User: The target is lipoate--protein ligase from Archaea, possibly a single domain of it.
Target sequence: MTGNARLKVPGGKMIEAEVELEGKLIRYVRITGDFYFHPEEELEELEETLKGAPIHALYELVEKFLKEKKVTLVGIDAKDIVKVILNAAGQRD
Starting antibody, heavy then light variable domain, each numbered sequentially from 1: VH: EVQLQQSGGELAKPGASVKMSCKSSGYTFTTFNMHWAKQAAGAGLEWIGYIHAYTGYAAYNAAFKGKATLAADKSSSTAYMAAAALTSEDSAVYYCAREGRLFRTYWGQGTTLTVSS VL: DVLMTQAPLTLPVSLGDQASISCRSSQAANAFGRPNLLEWYLQKPGQSPALLIYKVSNRFSGVPDRFSGSGSGTDFTLKISRVEAEDLGVYYCFQLLRFPPTFGGGTKLEIK

Computed backbone of the complex, before any changes:
């Protein structure tokens, strides 16, 4: 299954995700938007780290990744990244 | 440079189990999935499954469910494949291969498993 | 599962010949508007597979320009413009877009 979604964070920025699932597994994810993500190359690294992960591990994976890679994130937070991916995947919380 | 160093060859009796390793270097182990493939003598390549190194989640080709078990040890940057209830049909070279960022794949040198008939 | 069918199974050539190897998938690899995730490998005797081409047509670093890949949809081709002795071995195509990933059956490039 494939899907996309976008989210305007109240008081923040726009984030969009394109997601492909096979069963409960993330096959592909692309994250875009007008938010600040630094180092910039870590966004692609996050996308790569998400490939092959089960969708139910998404929040813990994203939160831990951002902390370990010392990502500076402005205009959105980890919950916004997770929410837009789940919305794109048509998943219930 | 990316390198995948696999463990040495194995001799096993029917019914036994084996565990082989794939030690990686030259990249962040947890970023990329590690795939495993089988190649019996004179045969083509058969995909076994992959391990998601960051979470430890593994996914398998249906033909290998119950036969193969994949694991990852983040502290040593090492992926493992175990196989149980061995038969002569499990005799093969087994490869680990890293999934690439630009869809390039790096391969280990292979581990030869020989199961006596 | 996506079946990857290679032809020919054995390709005898003389050195300096052009060689052409086909790979056909039972399903389109780009069904979701994404690039085809199709790779070509060469496995020389006694060695592990080595990546030649990724994403249908991109040569991996260090691969000579006599190798070229093309194709779309379900039909893909690897060409070698002038075969050299180091090119002998078994060629595999591989798709990684649809789970499970699958290999073609292989094409053995050998001297006549």
């Amino acid at each position: 299954m494939t899907g996309n979604a976008r989210l305007k964070v109240p008081g923040g920025k726009m984030i969009e995700a394109e997601v492909e699932l096979e069963g409960k597994l993330i096959r592909y994810v692309r994250i875009t938007g007008d938010f600040y993500f630094h180092p910039e190359e870590e966004l692609e690294e996050l996308e790569e780290t998400l490939k092959g992960a089960p969708i139910h591990a998404l929040y813990e994976l994203v939160e831990k990744f951002l902390k370990e890679k010392k990502v500076t994130l402005v205009g959105i937070d980890a919950k916004d990244i997770v929410k837009v991916i789940l919305n794109a995947a048509g998943q219930r919380d | 440079e990316v390198q995948l160093q696999q463990s040495g060859g194995e001799l096993a009796k029917p019914g036994a189990s084996v565990k082989m390793s794939c030690k990686s270097s030259g990249y962040t182990f947890t970023t990329f999935n590690m795939h495993w493939a089988k190649q019996a003598a004179g045969a083509g390549l058969e995909w076994i499954g992959y391990i998601h190194a960051y979470t430890g989640y593994a996914a398998y080709n249906a033909a290998f469910k119950g036969k193969a078990t994949l694991a990852a040890d983040k502290s040593s940057s090492t992926a493992y494949m175990a196989a149980a209830a061995l038969t002569s049909e499990d005799s093969a070279v087994y490869y680990c291969a890293r999934e690439g960022r630009l869809f390039r794949t790096y391969w280990g040198q292979g581990t030869t498993l020989t199961v006596s008939s | 599962d996506v079946l990857m069918t290679q032809a020919p199974l054995t390709l005898p050539v003389s050195l300096g010949d052009q060689a052409s190897i086909s790979c056909r998938s039972s399903q389109a690899a780009n069904a979701f508007g994404r690039p085809n995730l199709l790779e070509w490998y060469l496995q020389k005797p006694g060695q592990s597979p080595a990546l030649l081409i990724y994403k249908v047509s991109n040569r991996f670093s260090g691969v000579p320009d006599r190798f070229s890949g093309s194709g779309s949809g379900t039909d893909f081709t690897l060409k070698i413009s002038r075969v050299e002795a180091e090119d002998l071995g078994v060629y595999y195509c591989f798709q990684l877009l649809r789970f499970p990933p699958t290999f073609g059956g292989g094409t053995k490039l050998e001297i006549k």
The structures and binding changes discussed here all come from computation, and none should be taken as a laboratory result.
Describe the change in predicted affinity when heavy T31N and heavy R101Y are made together.

Model: Predicted affinity falls by a large margin, so the template stays as it is. In the template, heavy Thr31 in CDR-H1 hydrogen-bonds to target Glu45 and also touches target Glu48, while heavy Arg101 in CDR-H3 forms a salt bridge with Glu45. The variant has no reliable predicted placement, so its new contacts can't be read. One likely factor is charge: Tyr101 can't replace Arg101's positive charge beside an acidic residue. The two effects aren't separated.

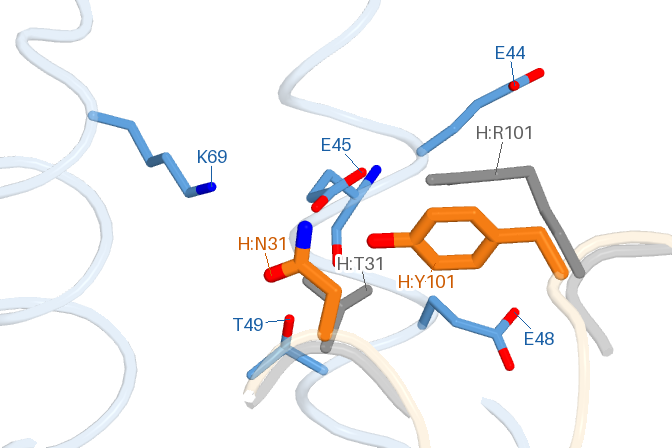
Heavy T31N and R101Y near target Glu45 and Glu48, with the old side chains in gray, the new ones in orange and the target's residues in blue. Here and below, any dashes link polar atoms that lie close in one sampled model; the description keeps to bonds found in a majority of the models.

User: What do heavy T30S and heavy Y57M do to predicted binding?

Model: They weaken it greatly in the model, and neither is kept. Heavy Thr30, in CDR-H1, only grazes target Thr49. Heavy Tyr57, in CDR-H2, lays its ring against target Leu25 and Pro54. Methionine is also largely nonpolar but has no ring, which may suit this surface less well. That remains an inference, because the variant's pose is too uncertain to show what replaces the lost contacts.

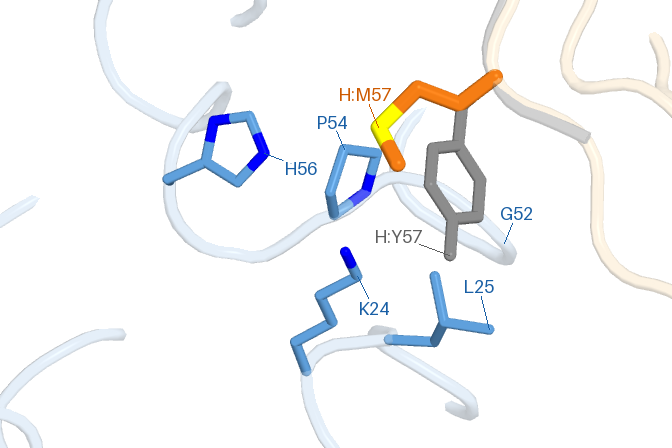
Heavy Y57M, laid onto the template's pose, beside target Leu25 and Pro54.

User: Do heavy T31A, heavy Y50F and heavy Y57H bring stronger predicted binding than the template?

Model: No, predicted binding weakens greatly, and the template is unchanged. Alanine at heavy 31 removes the hydroxyl that hydrogen-bonds to target Glu45. Phenylalanine at heavy 50 keeps the ring but loses the hydroxyl that bonds to the backbone of target Gly52. Histidine at heavy 57 puts a smaller, more polar ring near target Leu25 and Pro54. Losing polar partners at two sites plausibly contributes, but the three substitutions come together and the model finds no dependable pose.

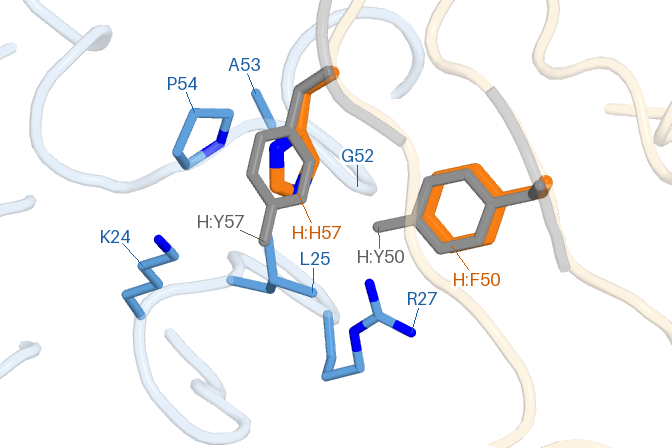
Heavy Y50F and Y57H, laid onto the template's pose, near target Gly52, Leu25 and Pro54.

User: Describe the change in predicted affinity resulting from heavy H52F with heavy Y54F.

Model: Predicted affinity drops far below the template's, so both substitutions are dropped. These are neighbors in CDR-H2. Heavy His52 hydrogen-bonds to the backbone of target Thr49 and Lys51 and rests against Gly52 and Ala53. Heavy Tyr54 touches target Thr49, Leu61 and Lys64, and hydrogen-bonds to Glu68 and to the backbone of Phe65. Phenylalanine keeps a ring at each position but can't make those side-chain hydrogen bonds, a probable reason for the loss. The variant's own binding mode is unresolved.

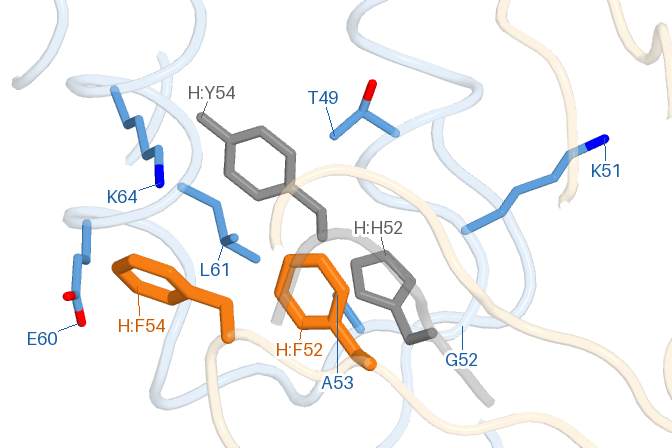
Heavy H52F and Y54F near target Thr49, Lys51, Leu61 and Lys64.

User: What do heavy N33L and heavy L102M do to predicted binding?

Model: They strengthen it in the model, and both are carried into a new template. Heavy Asn33, in CDR-H1, hydrogen-bonds to the backbone of target Lys51. Leu33 gives up that bond and instead rests against Lys51 and Gly52. Heavy position 102, in CDR-H3, has no lasting contact with the target before or after. The nonpolar contact at 33 may be worth more than the single hydrogen bond it replaces, although the pair doesn't prove which substitution helps.

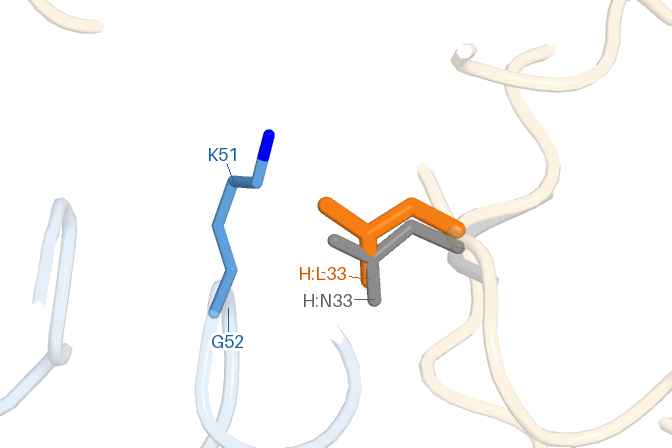
Heavy N33L beside target Lys51 and Gly52.

User: Against this new template, do heavy L33K, heavy Y54E and heavy G100N bring stronger predicted binding?

Model: No, predicted binding is far weaker, and the template holds. Lys33 would bring a positive charge to the place where Leu33 meets target Lys51. Glu54 would replace a tyrosine that touches target Thr49, Leu61, Lys64 and Phe65, and it would bring a negative charge toward Glu68. Heavy Gly100, in CDR-H3, makes only marginal contact with target Glu48 and Lys51. Like charges at 33 and 54 are a reasonable suspicion, but no trustworthy pose confirms it.

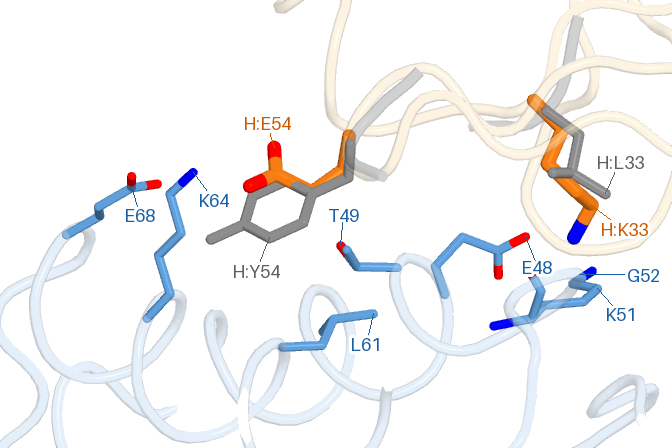
Heavy L33K and Y54E, laid onto the template's pose, near target Lys51, Lys64 and Glu68.

User: Describe the change in predicted affinity resulting from heavy F32Y and heavy H52N.

Model: Predicted affinity falls steeply, and the template is retained. Heavy Phe32 in CDR-H1 lies against target Glu48, and tyrosine would add a hydroxyl to that ring. Heavy His52 hydrogen-bonds to the backbone of target Thr49 and Lys51 and touches Gly52 and Ala53. Asparagine is polar too, but smaller and without a ring, so it may not cover the same surface. The model settles on no clear arrangement, and the two substitutions can't be judged separately.

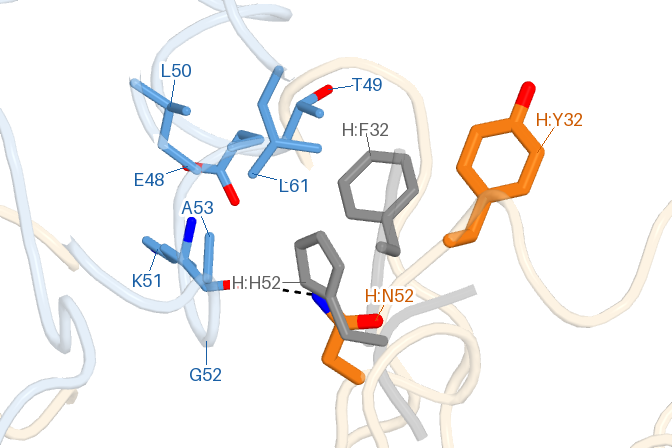
Heavy F32Y and H52N near target Glu48, Thr49, Lys51 and Gly52.

User: What does heavy F32Y do to predicted binding when paired with heavy L33V?

Model: The pair weakens it greatly, so the template doesn't change. Both substitutions look mild: a hydroxyl is added to the ring facing target Glu48, and the side chain against target Lys51 and Gly52 becomes slightly smaller. Valine may fill less of the space that leucine occupies, but that hardly accounts for so large a predicted loss. With the variant's pose uncertain, the contacts leave the result mostly unexplained.

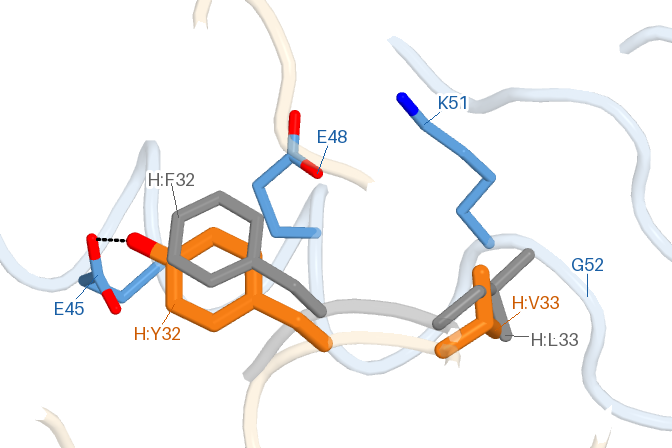
Heavy F32Y and L33V near target Glu48, Lys51 and Gly52.

User: Do heavy Y54E and light F99I bring stronger predicted binding than the template?

Model: No, predicted binding weakens, though less severely than in the variants that lose a clear pose. Here the contacts are readable. Glu54 gains a salt bridge with target Lys64 and still touches Leu61, but it loses Thr49, Phe65 and both of tyrosine's hydrogen bonds, and it sits near the like-charged Glu68. In CDR-L3, Ile99 keeps its backbone hydrogen bond to target Glu22, while its side chain shifts from Glu22 to Arg27. One new salt bridge probably doesn't repay what Tyr54 provides. The template stays.

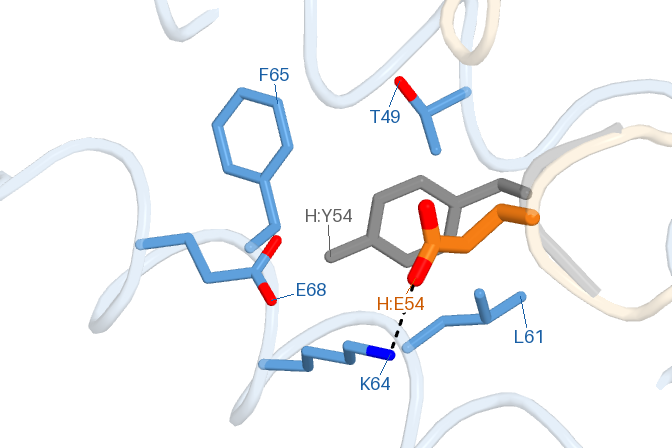
Heavy Y54E among target Leu61, Lys64, Phe65 and Glu68.

User: Describe the change in predicted affinity resulting from heavy F32L and heavy Y57L.

Model: Predicted affinity declines by a wide margin, and neither substitution is kept. Both replace an aromatic ring with a smaller nonpolar side chain, at 32 facing target Glu48 and at 57 facing target Leu25 and Pro54. The shared loss of aromatic surface is a plausible cause. The model can't place this variant confidently, so the share belonging to each position is unknown.

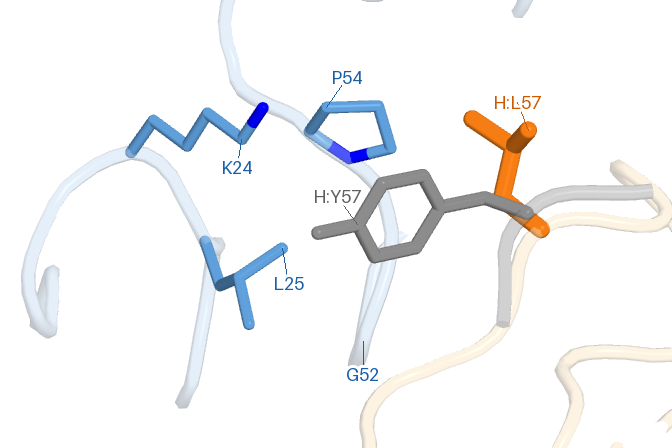
Heavy Y57L, laid onto the template's pose, beside target Leu25 and Pro54.

User: What do heavy H52N, light F32L and light L97S do to predicted binding?

Model: They weaken it severely in the model, and the template remains. Heavy His52 again gives way to the smaller asparagine, putting its hydrogen bonds to the backbone of target Thr49 and Lys51 at risk. Light Phe32, in CDR-L1, has no lasting target contact in this template, and light Leu97, in CDR-L3, only skims target Glu20 and Arg27. The template's contacts therefore point toward heavy 52, but only as an inference, since no firm pose emerges.

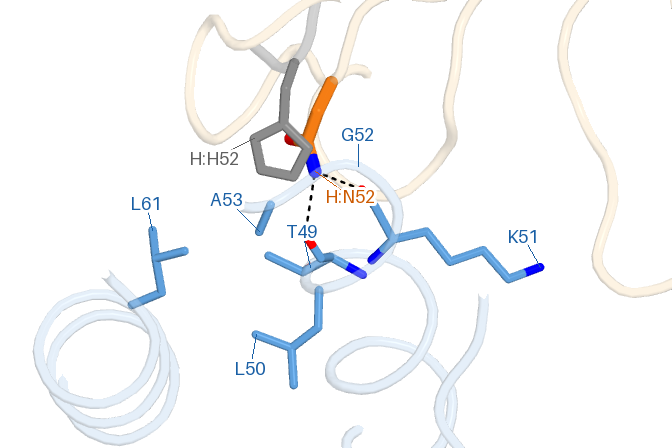
Heavy H52N near target Thr49, Lys51, Gly52 and Ala53.

User: Do heavy L33W, heavy T55V and light L97D bring stronger predicted binding than the template?

Model: No, predicted binding is much weaker, and all three are set aside. Tryptophan is far bulkier than the leucine resting on target Lys51 and Gly52, and may not fit there. Heavy Thr55, in CDR-H2, has only a light touch on target Pro54 and Leu61. Asp97 in the light chain would place a negative charge near both Glu20 and Arg27 of the target. Without a dependable pose, this variant can't say whether any one of them is harmful alone.

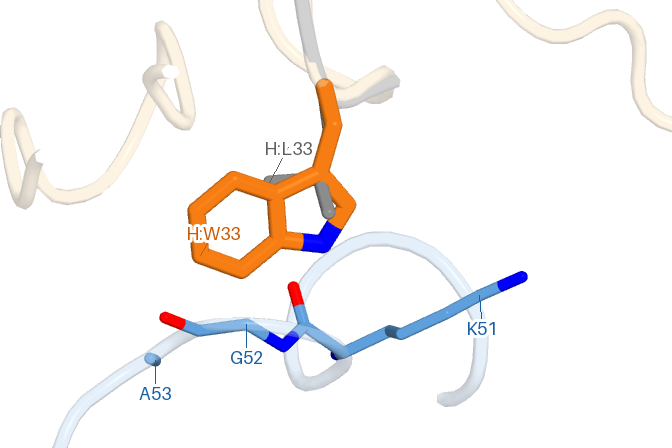
Heavy L33W, laid onto the template's pose, near target Lys51, Gly52 and Ala53.

User: Describe the change in predicted affinity resulting from heavy T55V, light L96N and light P101L.

Model: Predicted affinity rises by a large margin, and all three substitutions join the template. Val55 now makes a steady nonpolar contact with target Leu61. In CDR-L3, Asn96 keeps the backbone hydrogen bond to target Arg27 and adds one from its side chain, while Leu101 only brushes Arg27. Elsewhere, heavy His52 also reaches Thr49, and light Phe99 reaches Leu25. Better nonpolar and polar matching may both help, but the gain belongs to the set.

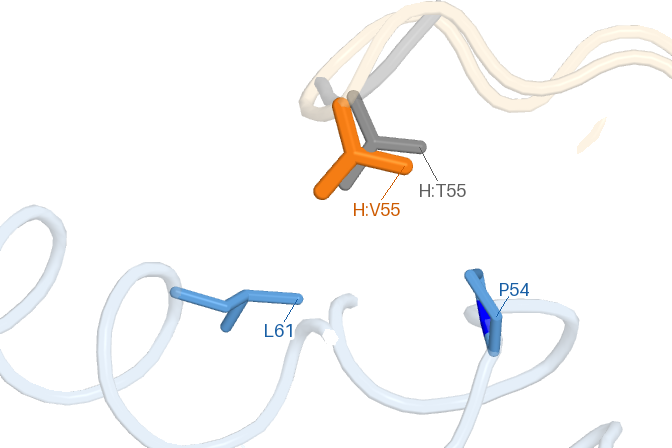
Heavy T55V near target Leu61 and Pro54.

User: On that updated template, what do heavy Y57S and light F99V do to predicted binding?

Model: They weaken it greatly, and the template is kept. Ser57 still touches target Leu25 and gains a hydrogen bond to the backbone of Gly52, but it loses Pro54. Val99 touches only target Glu22, losing Leu25, Arg27 and the backbone hydrogen bond to Glu22. Further away, heavy Thr31 no longer bonds to Glu45, and heavy Phe32 leaves Glu48. Two aromatic side chains shrink at once, which probably costs contact area on both chains.

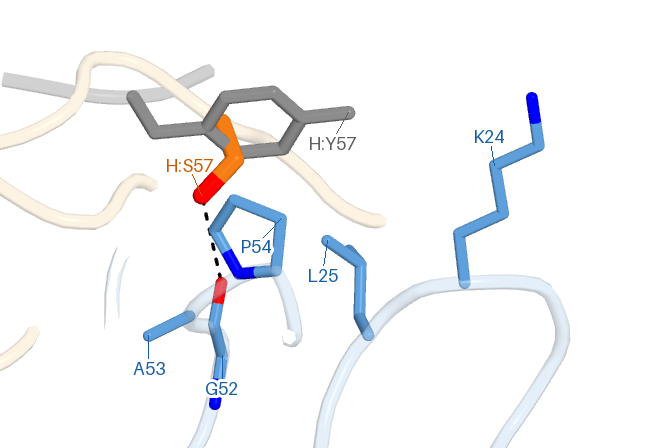
Heavy Y57S near target Leu25, Gly52 and Pro54.

User: Do heavy Y54E and light A31L bring stronger predicted binding than the template?

Model: No, predicted binding weakens, and the template stands. Glu54 again pairs with target Lys64 while sitting near Glu68, and again lacks tyrosine's hydrogen bonds and its contacts with Thr49 and Phe65. Light Leu31, in CDR-L1, gains contact with target Glu20, where alanine had none. Meanwhile, heavy His52 loses its hydrogen bond to the backbone of Lys51, and light Asn96 loses its side-chain bond to Arg27. The new contacts seem not to make up for these losses.

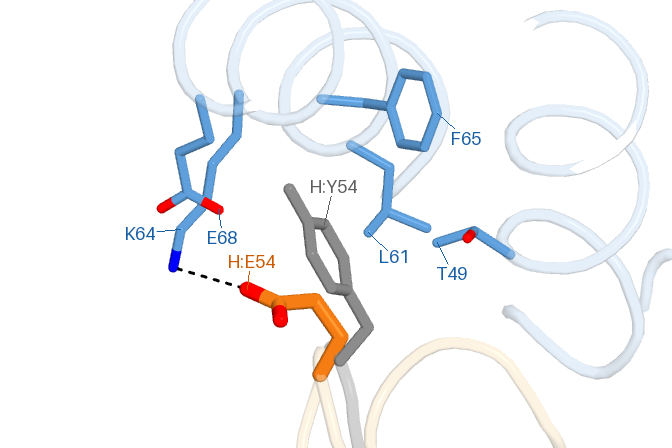
Heavy Y54E near target Thr49, Leu61, Lys64 and Glu68.

User: Describe the change in predicted affinity resulting from heavy T31S, heavy F32Y and heavy Y54E.

Model: Predicted affinity falls, though not drastically, and the template is unchanged. Ser31 keeps the hydrogen bond to target Glu45 and adds one to Thr49. Tyr32 still rests on Glu48, so its hydroxyl doesn't prevent that contact. Glu54 shows the same exchange as before: a salt bridge with Lys64, closeness to Glu68, and loss of tyrosine's wider contacts. With CDR-H1 largely intact, position 54 is the likelier weak point, though the variant doesn't isolate it.

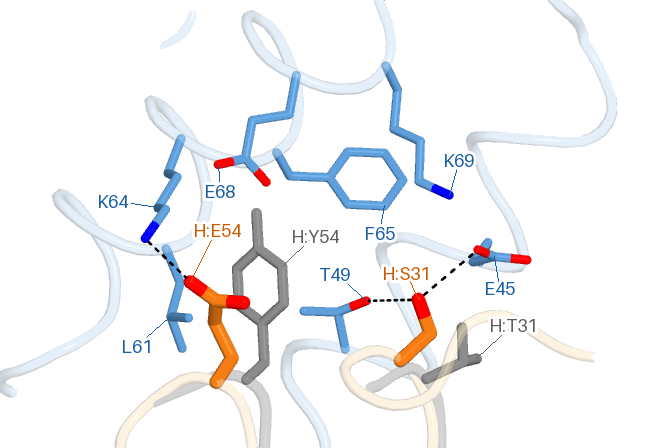
Heavy T31S and Y54E near target Glu45, Thr49, Lys64 and Glu68.

User: What do heavy T31S, light N36D and light F99V do to predicted binding?

Model: They weaken it by a large margin, so none is carried forward. Ser31 keeps its hydrogen bond to target Glu45, but its packing moves from Glu48 to Glu45. Light position 36, in CDR-L1, has no lasting target contact with either residue. Val99 retains the backbone hydrogen bond to target Glu22, yet its side chain loses Glu22, Leu25 and Arg27. The smaller side chain at light 99 is the clearest visible loss, though it may not be the whole cause.

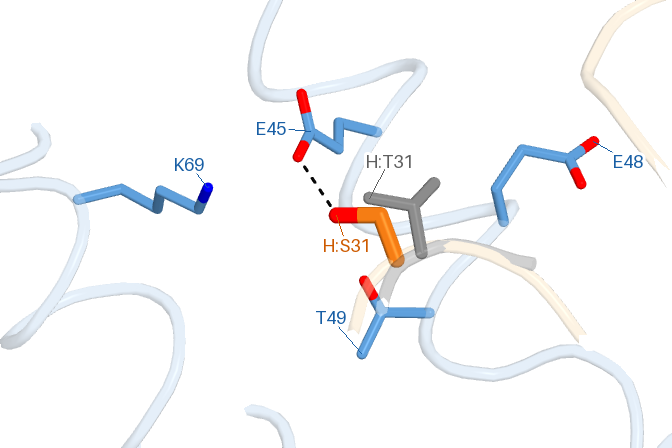
Heavy T31S near target Glu45, Glu48 and Thr49.

User: Which design does that leave as the best, and what does this target want from a binder?

Model: The best is the template carrying heavy N33L, T55V and L102M with light L96N and P101L, predicted to bind far more strongly than the starting antibody.
Final antibody, heavy then light: VH: EVQLQQSGGELAKPGASVKMSCKSSGYTFTTFLMHWAKQAAGAGLEWIGYIHAYVGYAAYNAAFKGKATLAADKSSSTAYMAAAALTSEDSAVYYCAREGRMFRTYWGQGTTLTVSS VL: DVLMTQAPLTLPVSLGDQASISCRSSQAANAFGRPNLLEWYLQKPGQSPALLIYKVSNRFSGVPDRFSGSGSGTDFTLKISRVEAEDLGVYYCFQNLRFPLTFGGGTKLEIK

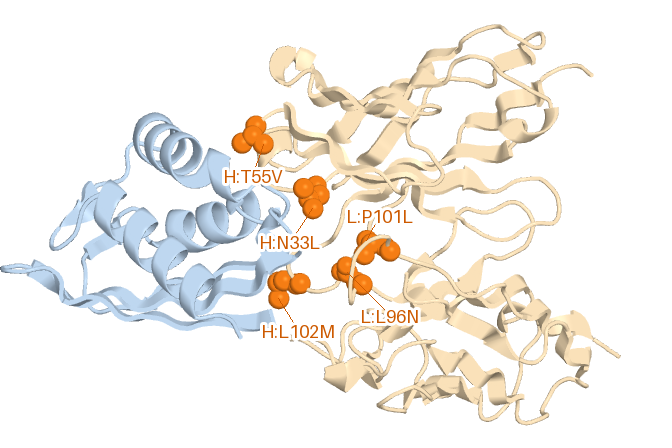
The whole final complex, with the target in pale blue, the antibody in pale orange and the side chains that differ from the start as orange spheres.

The predictions favor a heavy chain that carries most of the interface. In CDR-H2, keep tyrosine at 57 against target Leu25 and Pro54: methionine, histidine, leucine and serine all appear in much weaker variants. Keep tyrosine at 54, which combines a ring with hydrogen bonds; phenylalanine and glutamate appear only in losing variants. Histidine at 52 suits the backbone of Thr49 and Lys51 better than phenylalanine or asparagine appears to. Valine at 55 gives Leu61 a nonpolar partner, but it features in both a strong gain and a strong loss, so its company matters.

In CDR-H1, leucine at 33 is favored beside Lys51 and Gly52, while lysine, valine and tryptophan all sit in failed combinations. Threonine at 31 and phenylalanine at 32 are the safe choices, though serine and tyrosine there can preserve key contacts. Positive charge suits the target's acidic residues: heavy Arg101 faces Glu44 and Glu45, and light Arg34 faces Glu20.

On the light chain, keep phenylalanine at 99, since isoleucine and valine accompany losses, and asparagine at 96 to hydrogen-bond Arg27. Avoid shrinking the aromatic contacts, placing positive charge beside Lys51, or trading Tyr54 for a single salt bridge. Nearly all these substitutions were modelled in groups, so each lesson is a lead to test alone, not a settled rule.